Q: What surface of the target does the binder cover?

A: It covers a pair of strands, the turn between them, and neighbouring loop and helix residues of an IclR helix-turn-helix domain-containing protein from Actinomadura.

Q: The binder is an antibody Fv, numbered sequentially along each chain.

The target sequence is: MASEKQSMVRSLQRGLQLMNAVGEQGPVHAKQLARHTGVPLATVYHLLRTLLHDRYVVRLGDGSYVLGPALHAAHGGSTRYAVAAMDAKRCEI

The starting design is: VH: EVQLVESGGGLVQPDGSLRLSCAVSGYSISDSPPLNWIRQAPGKGLEWVASVFKDDEKFYNPSVKGRITISRDDSKNTFYLQMNSLRAEDTAVYYCARPGGKDFYKGLGVWGQGTLVTVSS VL: DIQLTQSPSSLSASVGDRVTITCRASQSLLYRGKNYLNWYQQKPGKAPKLLIYAASSLQSGVPSRFSGSGSGTDFTLTISSLQPEDFATYYCQQNLLLPLTFGQGTKVEIK

Co-folded model of the target and the binder:
Amino acid sequence: MASEKQSMVRSLQRGLQLMNAVGEQGPVHAKQLARHTGVPLATVYHLLRTLLHDRYVVRLGDGSYVLGPALHAAHGGSTRYAVAAMDAKRCEI
Amino acid sequence: EVQLVESGGGLVQPDGSLRLSCAVSGYSISDSPPLNWIRQAPGKGLEWVASVFKDDEKFYNPSVKGRITISRDDSKNTFYLQMNSLRAEDTAVYYCARPGGKDFYKGLGVWGQGTLVTVSS
Amino acid sequence: DIQLTQSPSSLSASVGDRVTITCRASQSLLYRGKNYLNWYQQKPGKAPKLLIYAASSLQSGVPSRFSGSGSGTDFTLTISSLQPEDFATYYCQQNLLLPLTFGQGTKVEIK
């Protein structure tokens, strides 16, 4: 139990938590993400920089965040998953 | 009536600094939709420079990152664009602009008249 | 970054002509049922003026001879009957993603 938690990489766990929050709450601003996740705002911006670089999130023209196209690419463009993601249109940005 | 008035343009030497102002009337900037800075080099097209959004969140064009900073003074109802380490390619008319309402999808419905910045030795 | 390419770069037309200008985006501008593509008119020495937002919605105070169409990556601005005051440069602009980007412009000259 404790040894499994010691093997997790905290920054990765927080990054995944952030991606889940963006998917659930999007379009969402960084301060809202910090409130929702409990991750400090400075850390949210650091994680968003990485997620933006690799296109797991994108920044809309109003400064809010949504899920980016890297998730669609990770699914290999499956038609089954693409239909579900296309309803939200988050993966095509 | 909502109005935006830019000022502070002029002639400046390379590597110099200049502060532009966008004076706002017709609404309080503390309640406002985002404010954008757009520039246009002589004879060229339009280029987005920077935006400030609610809660003072700011974003910059990579071409100007590190040299340009947006700030605001709510008591003067004014936004500022601080420009440092100026280069010849920064020569342009600088506009402030915003959406006409709170709906982001509506484009930039309100513009100032522009202020000219010339960077030359 | 989303690149916008306008066509043509310039055109000449007579008063009364129908004028069309196209804008192509490097990726789709359709998001949750809206196309994040705007059109501006700019006359020499003046600030740009918003004509069309969300691809096809006419801005308040803009004459009805202006219209916008298209979806996704391909958009068109149409002036149904060109007037002398329509001499200007026209820009498309996307506001879906930061950085905000503009087309290179289309100069419309009246013969």
């Amino acid at each position: 139990m404790a040894s499994e938690k010691q093997s997790m990489v905290r920054s990765l766990q927080r990054g995944l938590q952030l991606m889940n929050a963006v998917g659930e709450q999007g379009p969402v601003h960084a301060k809202q993400l910090a409130r929702h996740t409990g991750v400090p705002l400075a850390t949210v911006y650091h994680l968003l920089r990485t997620l933006l670089h690799d296109r797991y999130v994108v920044r809309l023209g109003d400064g809010s965040y949504v899920l980016g196209p890297a998730l669609h690419a990770a699914h290999g463009g499956s038609t089954r998953y693409a239909v579900a993601a296309m309803d939200a249109k988050r993966c095509e940005i | 009536e909502v109005q935006l008035v830019e000022s502070g343009g002029g002639l400046v030497q390379p590597d110099g600094s200049l502060r532009l102002s966008c004076a706002v009337s017709g609404y309080s900037i503390s309640d406002s939709p985002p404010l954008n800075w757009i520039r246009q080099a002589p004879g060229k097209g339009l280029e987005w420079v920077a935006s400030v959004f609610k809660d003072d969140e700011k974003f910059y064009n990579p071409s100007v990152k590190g040299r340009i900073t947006i700030s605001r003074d709510d008591s003067k109802n004014t936004f500022y664009l601080q420009m440092n380490s100026l280069r010849a390619e920064d020569t342009a008319v600088y506009y402030c602009a915003r959406p006409g309402g709170k709906d982001f999808y509506k484009g930039l419905g309100v513009w100032g008249q522009g202020t000219l910045v010339t960077v030359s030795s | 970054d989303i690149q916008l390419t306008q066509s043509p770069s310039s055109l000449s037309a007579s008063v009364g002509d129908r004028v069309t200008i196209t804008c192509r985006a490097s990726q789709s501008l359709l998001y949750r049922g809206k196309n994040y593509l705007n059109w501006y008119q700019q006359k020499p020495g003046k600030a740009p003026k918003l004509l069309i937002y969300a691809a096809s919605s006419l801005q308040s105070g803009v004459p009805s001879r202006f219209s916008g169409s298209g979806s996704g990556t391909d958009f068109t601005l149409t002036i149904s009957s060109l007037q002398p005051e329509d001499f200007a440069t026209y820009y498309c602009q996307q506001n879906l993603l930061l950085p905000l980007t503009f087309g290179q412009g289309t100069k419309v000259e009246i013969k």

What kind of evidence is there?

A: The complexes are computed models, and every binding outcome is predicted from them, not measured. Each candidate is built on the best design so far, the incumbent, and compared with it.

Q: How about heavy-chain E to V at position 57 with light-chain N to Q at position 95?

A: Heavy-chain E57 lies against target Y45 and hydrogen-bonds to it, while light-chain N95 grazes target G61. The candidate is predicted to bind worse. It has no reliable pose, so new contacts are unknown. Valine cannot make that hydrogen bond, but this pair does not separate the two effects.

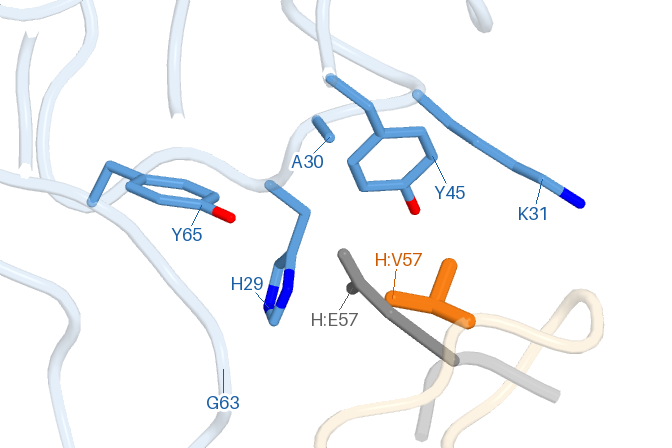
Heavy-chain E to V at position 57 near target Y45 and Y65, with the old side chain gray, the new one orange and target residues blue. Here and below, any dashes link polar atoms that lie close in one sampled model; the text follows the consensus of the predictions, so the two can differ.

Q: What about light-chain R to Y at position 32 and L to I at position 100?

A: R32 hydrogen-bonds to the backbone of target G26, and L100 just reaches target G61. The modelled interaction gets weaker, and the binder's placement is uncertain. Losing arginine's flexible hydrogen-bond donor may matter, though either mutation could be responsible.

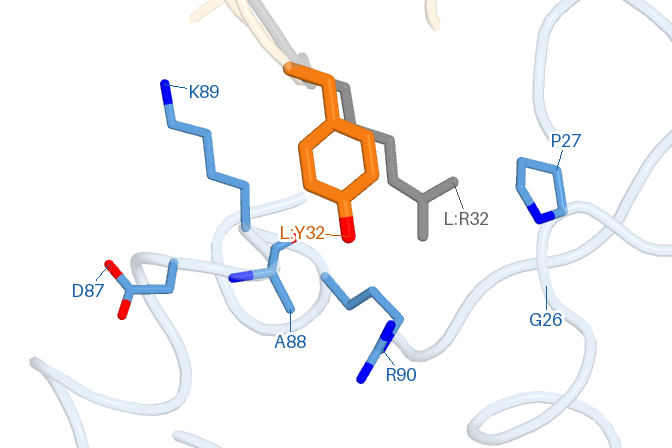
Light-chain R to Y at position 32, overlaid on the incumbent's pose near target G26 and P27.

Q: And heavy-chain F to D at position 53?

A: F53, in CDR-H2, rests on the target's turn at D62 and G63. The mutation is predicted to be advantageous and is carried forward. The aspartate hydrogen-bonds to target H29, although heavy-chain E57 loses its bond to target Y45. A polar partner for the histidine seems more useful here than an aromatic ring against the turn.

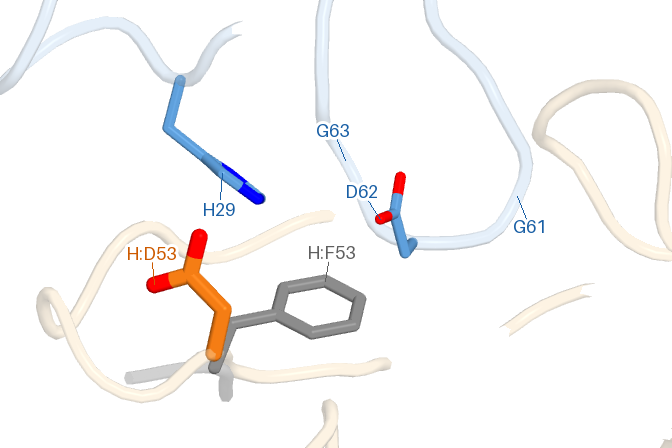
Heavy-chain F to D at position 53, with target H29, D62 and G63.

Q: What happens with light-chain L to G at position 97 and L to F at position 100?

A: In CDR-L3, L97 sits against target V58, and L100 brushes target G61. This candidate scores far below the incumbent and has no dependable pose. Glycine removes a hydrophobic side chain and may loosen the loop, while phenylalanine adds bulk; their shares are unresolved.

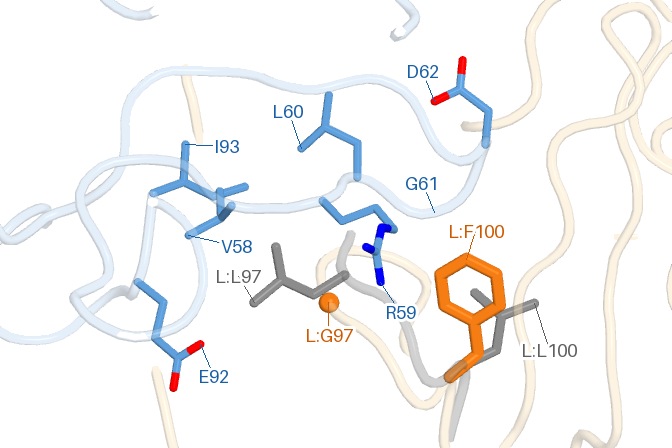
Light-chain L to G at position 97 and L to F at position 100, overlaid on the incumbent's pose near target V58, L60 and G61.

Q: How does heavy-chain P to D at position 34 fare?

A: P34, in CDR-H1, leans on target D62. The candidate is expected to be a weaker binder. The aspartate finds no lasting contact, even though heavy-chain D55 gains packing with target H29 and a backbone hydrogen bond to target K31. Position 34 may need a nonpolar side chain to stay against the turn.

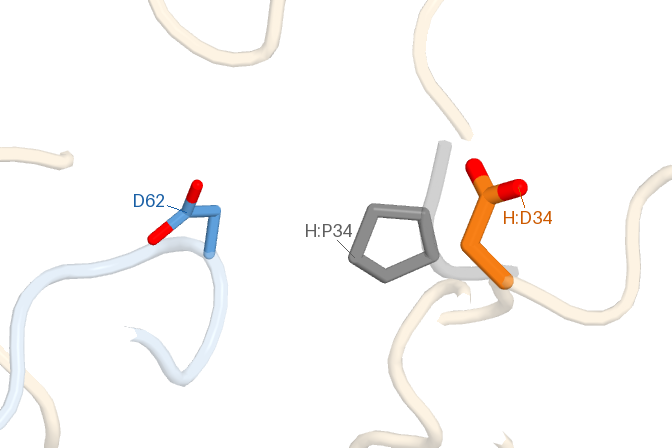
Heavy-chain P to D at position 34, beside target D62.

Q: What about heavy-chain E to V at position 57 alone?

A: In this incumbent, E57 lies against target Y45 and hydrogen-bonds to target Y65. The mutation is predicted to be severely damaging. No trustworthy pose emerges, but the single change suggests that these tyrosines favor a hydrogen-bonding partner, which valine's side chain cannot be.

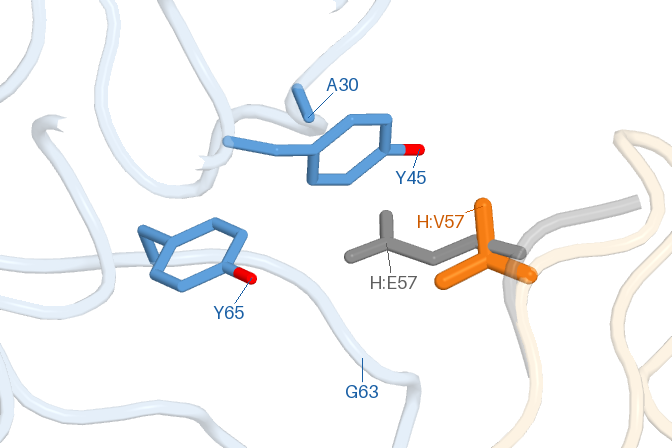
Heavy-chain E to V at position 57, with target A30, Y45 and Y65.

Q: And heavy-chain D to G at position 56 with E to D at position 57?

A: D56 has no consistent target contact, and E57 meets those same tyrosines. The modelled interaction gets stronger, so both mutations stay. The pose shifts: D57 packs against target Y45 and hydrogen-bonds to it, heavy-chain D55 gains a backbone hydrogen bond to target K31, and G56 has no regular partner. The shorter acid may fit better, or glycine may let the loop settle differently.

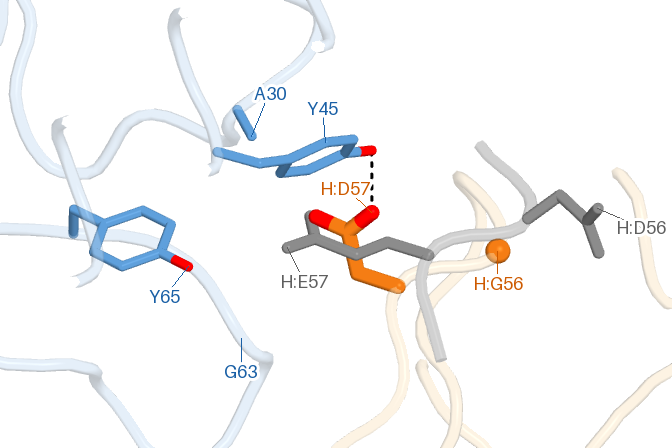
Heavy-chain D to G at position 56 and E to D at position 57, near target Y45 and Y65.

Q: What does heavy-chain D to T at position 55 do?

A: D55 touches target K31 and makes a backbone hydrogen bond to it. The candidate scores above the incumbent and replaces it. In a shifted pose, T55 keeps that bond and rests against target H29, while heavy-chain D57 gains a salt bridge with target K31. Removing one acid plausibly lets the lysine pair with the other, while threonine offers the histidine a packing surface.

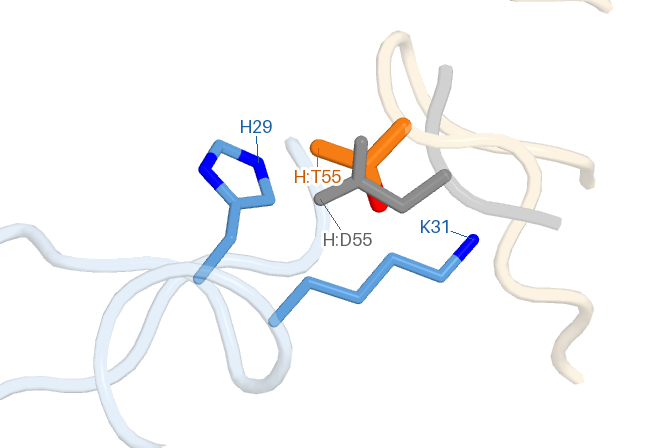
Heavy-chain D to T at position 55, with target H29 and K31.

Q: How about heavy-chain P to I at position 34 with light-chain L to I at position 30?

A: P34 now has no persistent contact, and L30 skims target E92. The pair is predicted to bind better, and both mutations are kept. Heavy-chain I34 packs against target D62, light-chain I30 lightly touches target E92 and I93, and light-chain Y31 gains contact with target V66. Added packing is the likely reason, but either chain could supply the benefit.

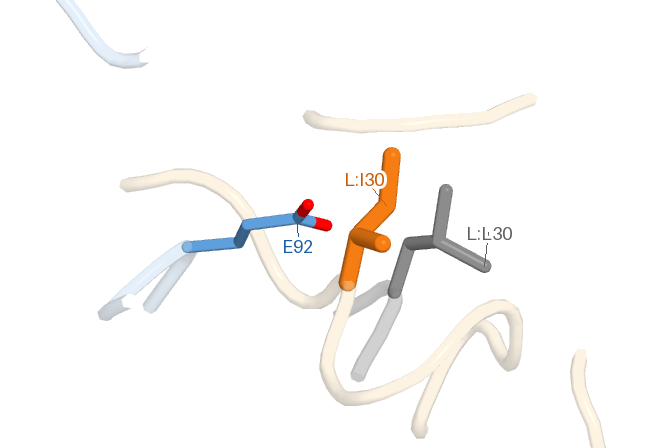
Light-chain L to I at position 30, beside target E92.

Q: What about heavy-chain I to R at position 34 and D to E at position 57?

A: I34 contacts target D62, while D57 has its salt bridge to target K31 and its hydrogen bond and packing with target Y45. The candidate is expected to be a much weaker binder. R34 holds no steady contact despite the nearby acid, and E57 retains only the packing. The longer glutamate may misplace its charge, though both sites lose contacts.

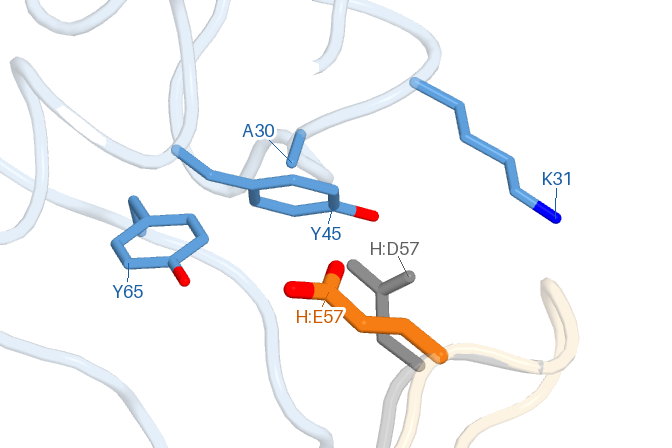
Heavy-chain D to E at position 57, with target K31 and Y45.

Q: And heavy-chain P to R at position 33?

A: P33 makes only glancing contact with target D62. The mutation is predicted to be damaging. Arginine forms no stable interaction with the target. So small a contact change explains little; proline may instead help shape CDR-H1.

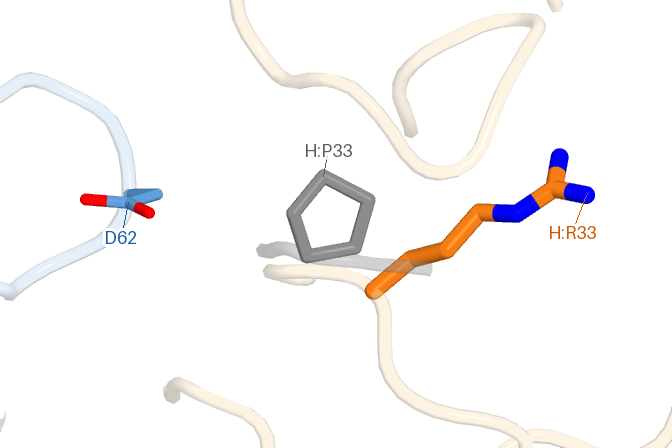
Heavy-chain P to R at position 33, near target D62.

Q: What comes of heavy-chain D to N at position 57 with F to L at position 104?

A: D57 engages target K31 and Y45, and F104, in CDR-H3, covers target L60, G61 and D62. The modelled interaction gets much weaker. N57 keeps the hydrogen bond to the tyrosine but loses the packing and the salt bridge, and heavy-chain K54 and T55 come away from target H29. L104 touches the same residues as before. The lost charge is a likely contributor, although the smaller leucine may also cost something.

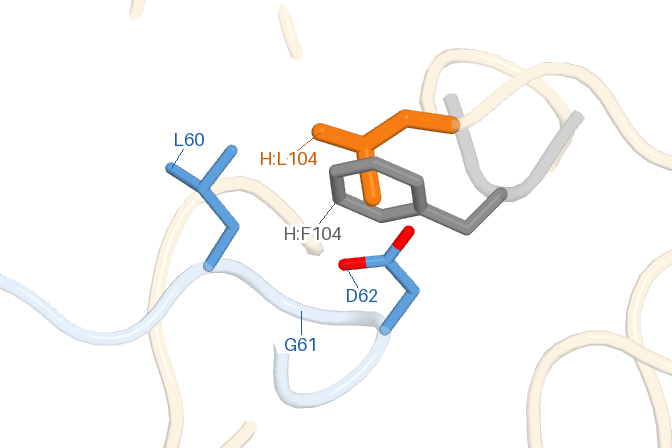
Heavy-chain F to L at position 104, with target L60, G61 and D62.

Q: How about light-chain Y to R at position 31 and L to I at position 100?

A: Y31, in CDR-L1, lies across target P27, L60, V66 and I93, and L100 grazes target G61. The pair is predicted to be tolerated, scoring about level, so the incumbent stays. R31 retains target L60 and I93, I100 has no regular contact, and light-chain R32 gains a backbone hydrogen bond to target E92. That bond may offset the reduced packing.

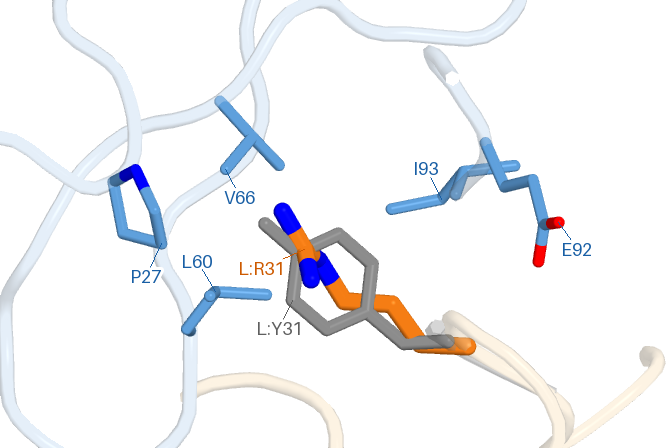
Light-chain Y to R at position 31, among target P27, L60, V66, E92 and I93.

Q: What about light-chain L to W at position 98?

A: L98 forms a backbone-to-backbone hydrogen bond with target R59 and nestles against that residue and target G61. The candidate is predicted to bind far worse. Its pose is unresolved, but tryptophan is probably too bulky to let the two backbones meet.

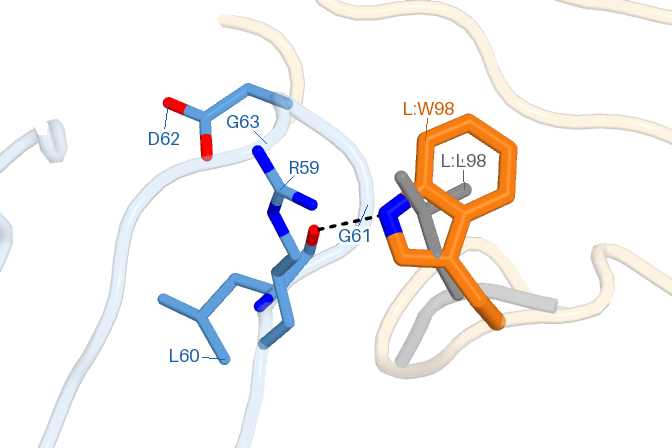
Light-chain L to W at position 98, beside target R59 through G63.

Q: And light-chain L to Y at position 100?

A: L100 has only marginal contact with target G61. The modelled interaction is essentially unchanged, and the mutation is not kept. Tyrosine packs against that glycine and hydrogen-bonds to its backbone. The contacts do not explain why no gain follows.

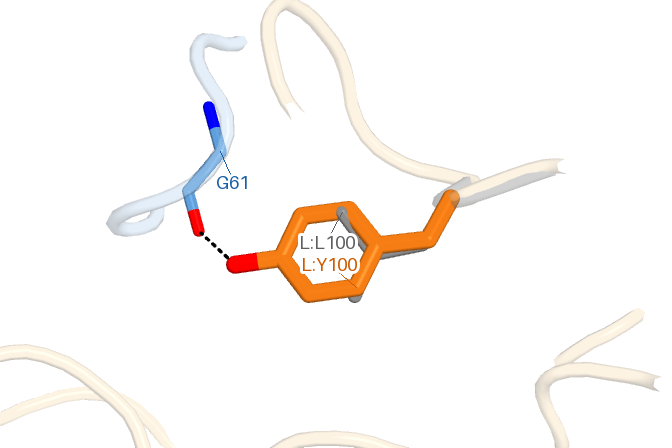
Light-chain L to Y at position 100, with target G61.

Q: What happens with heavy-chain G to Q at position 56 and light-chain L to N at position 96?

A: G56 brushes target K31, and the backbone of L96 hydrogen-bonds to that of target G61. This candidate scores far below the incumbent, with no reliable placement. Either mutation might disturb its loop's shape, since even a backbone bond depends on how side chains hold the loop.

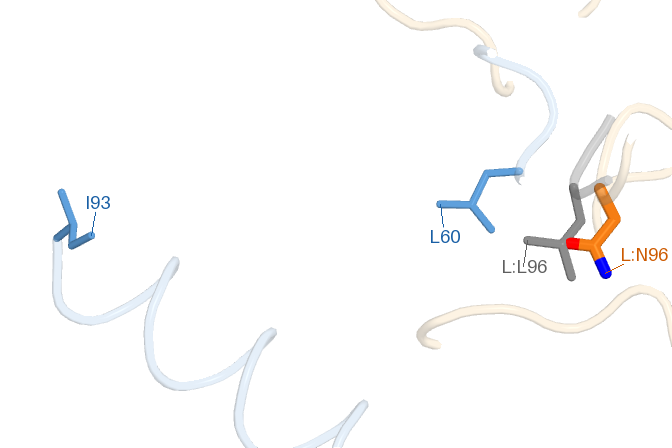
Light-chain L to N at position 96, near target L60 and I93.

Q: How about heavy-chain P to K at position 33 with light-chain L to W at position 98?

A: P33 skims target D62, while L98 bonds to the backbone of target R59 and touches target G61. The pair is predicted to be severely damaging, and no clear pose results. The tryptophan causes a large drop alone and could account for this one, leaving lysine's effect unknown.

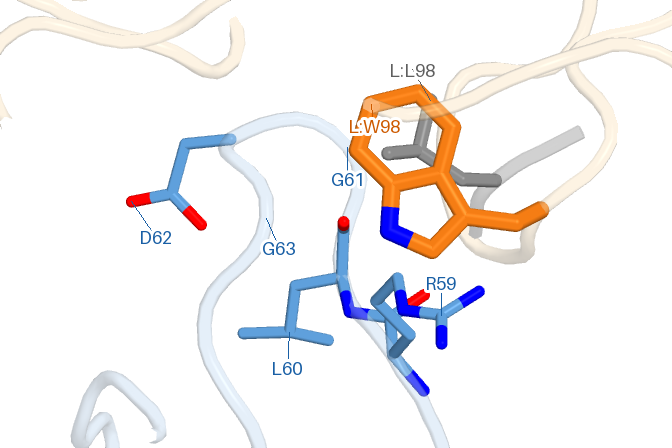
Light-chain L to W at position 98, overlaid on the incumbent's pose near target R59 through G63.

Q: Which design comes out best overall?

A: The best design is: VH: EVQLVESGGGLVQPDGSLRLSCAVSGYSISDSPILNWIRQAPGKGLEWVASVDKTGDKFYNPSVKGRITISRDDSKNTFYLQMNSLRAEDTAVYYCARPGGKDFYKGLGVWGQGTLVTVSS VL: DIQLTQSPSSLSASVGDRVTITCRASQSLIYRGKNYLNWYQQKPGKAPKLLIYAASSLQSGVPSRFSGSGSGTDFTLTISSLQPEDFATYYCQQNLLLPLTFGQGTKVEIK

It carries heavy-chain P to I at position 34, F to D at position 53, D to T at position 55, D to G at position 56 and E to D at position 57, plus light-chain L to I at position 30. It is predicted to bind far better than the start, with a confidently modelled interface.

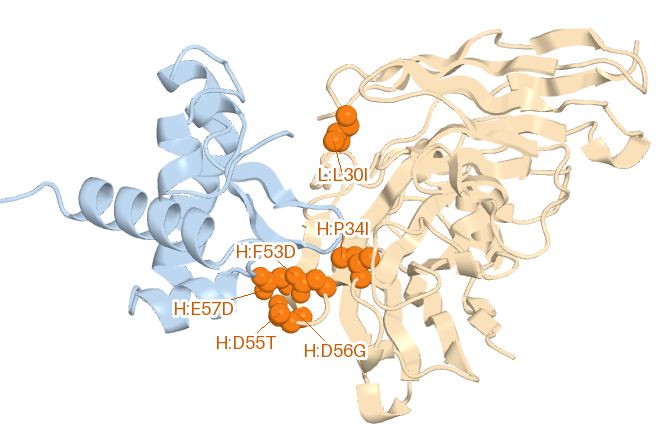
The whole final complex, with the target pale blue, the binder pale orange and side chains that differ from the start as orange spheres.

Q: What does this target want from a binder?

A: Opposite target H29, K31 and Y45, the predictions favor short polar heavy-chain residues: aspartate at 53 and threonine at 55 against the histidine, and aspartate at 57, beside glycine at 56, reaching both the lysine and the tyrosine.

Along target V58 through G63, they favor hydrophobic packing and backbone pairing. Heavy-chain I34, F59 and F104 cover this stretch, light-chain L96 and L98 supply backbone hydrogen bonds, and light-chain L97 and Y31 meet target L60. Light-chain positions 31 and 100 appear to allow some variation.

The predictions argue most clearly against valine at heavy-chain 57 and tryptophan at light-chain 98, followed by aspartate at heavy-chain 34 and arginine at heavy-chain 33. With less certainty, because the mutations come in pairs, they also disfavor lengthening or neutralizing heavy-chain D57 and giving up the leucines at light-chain 96 and 97.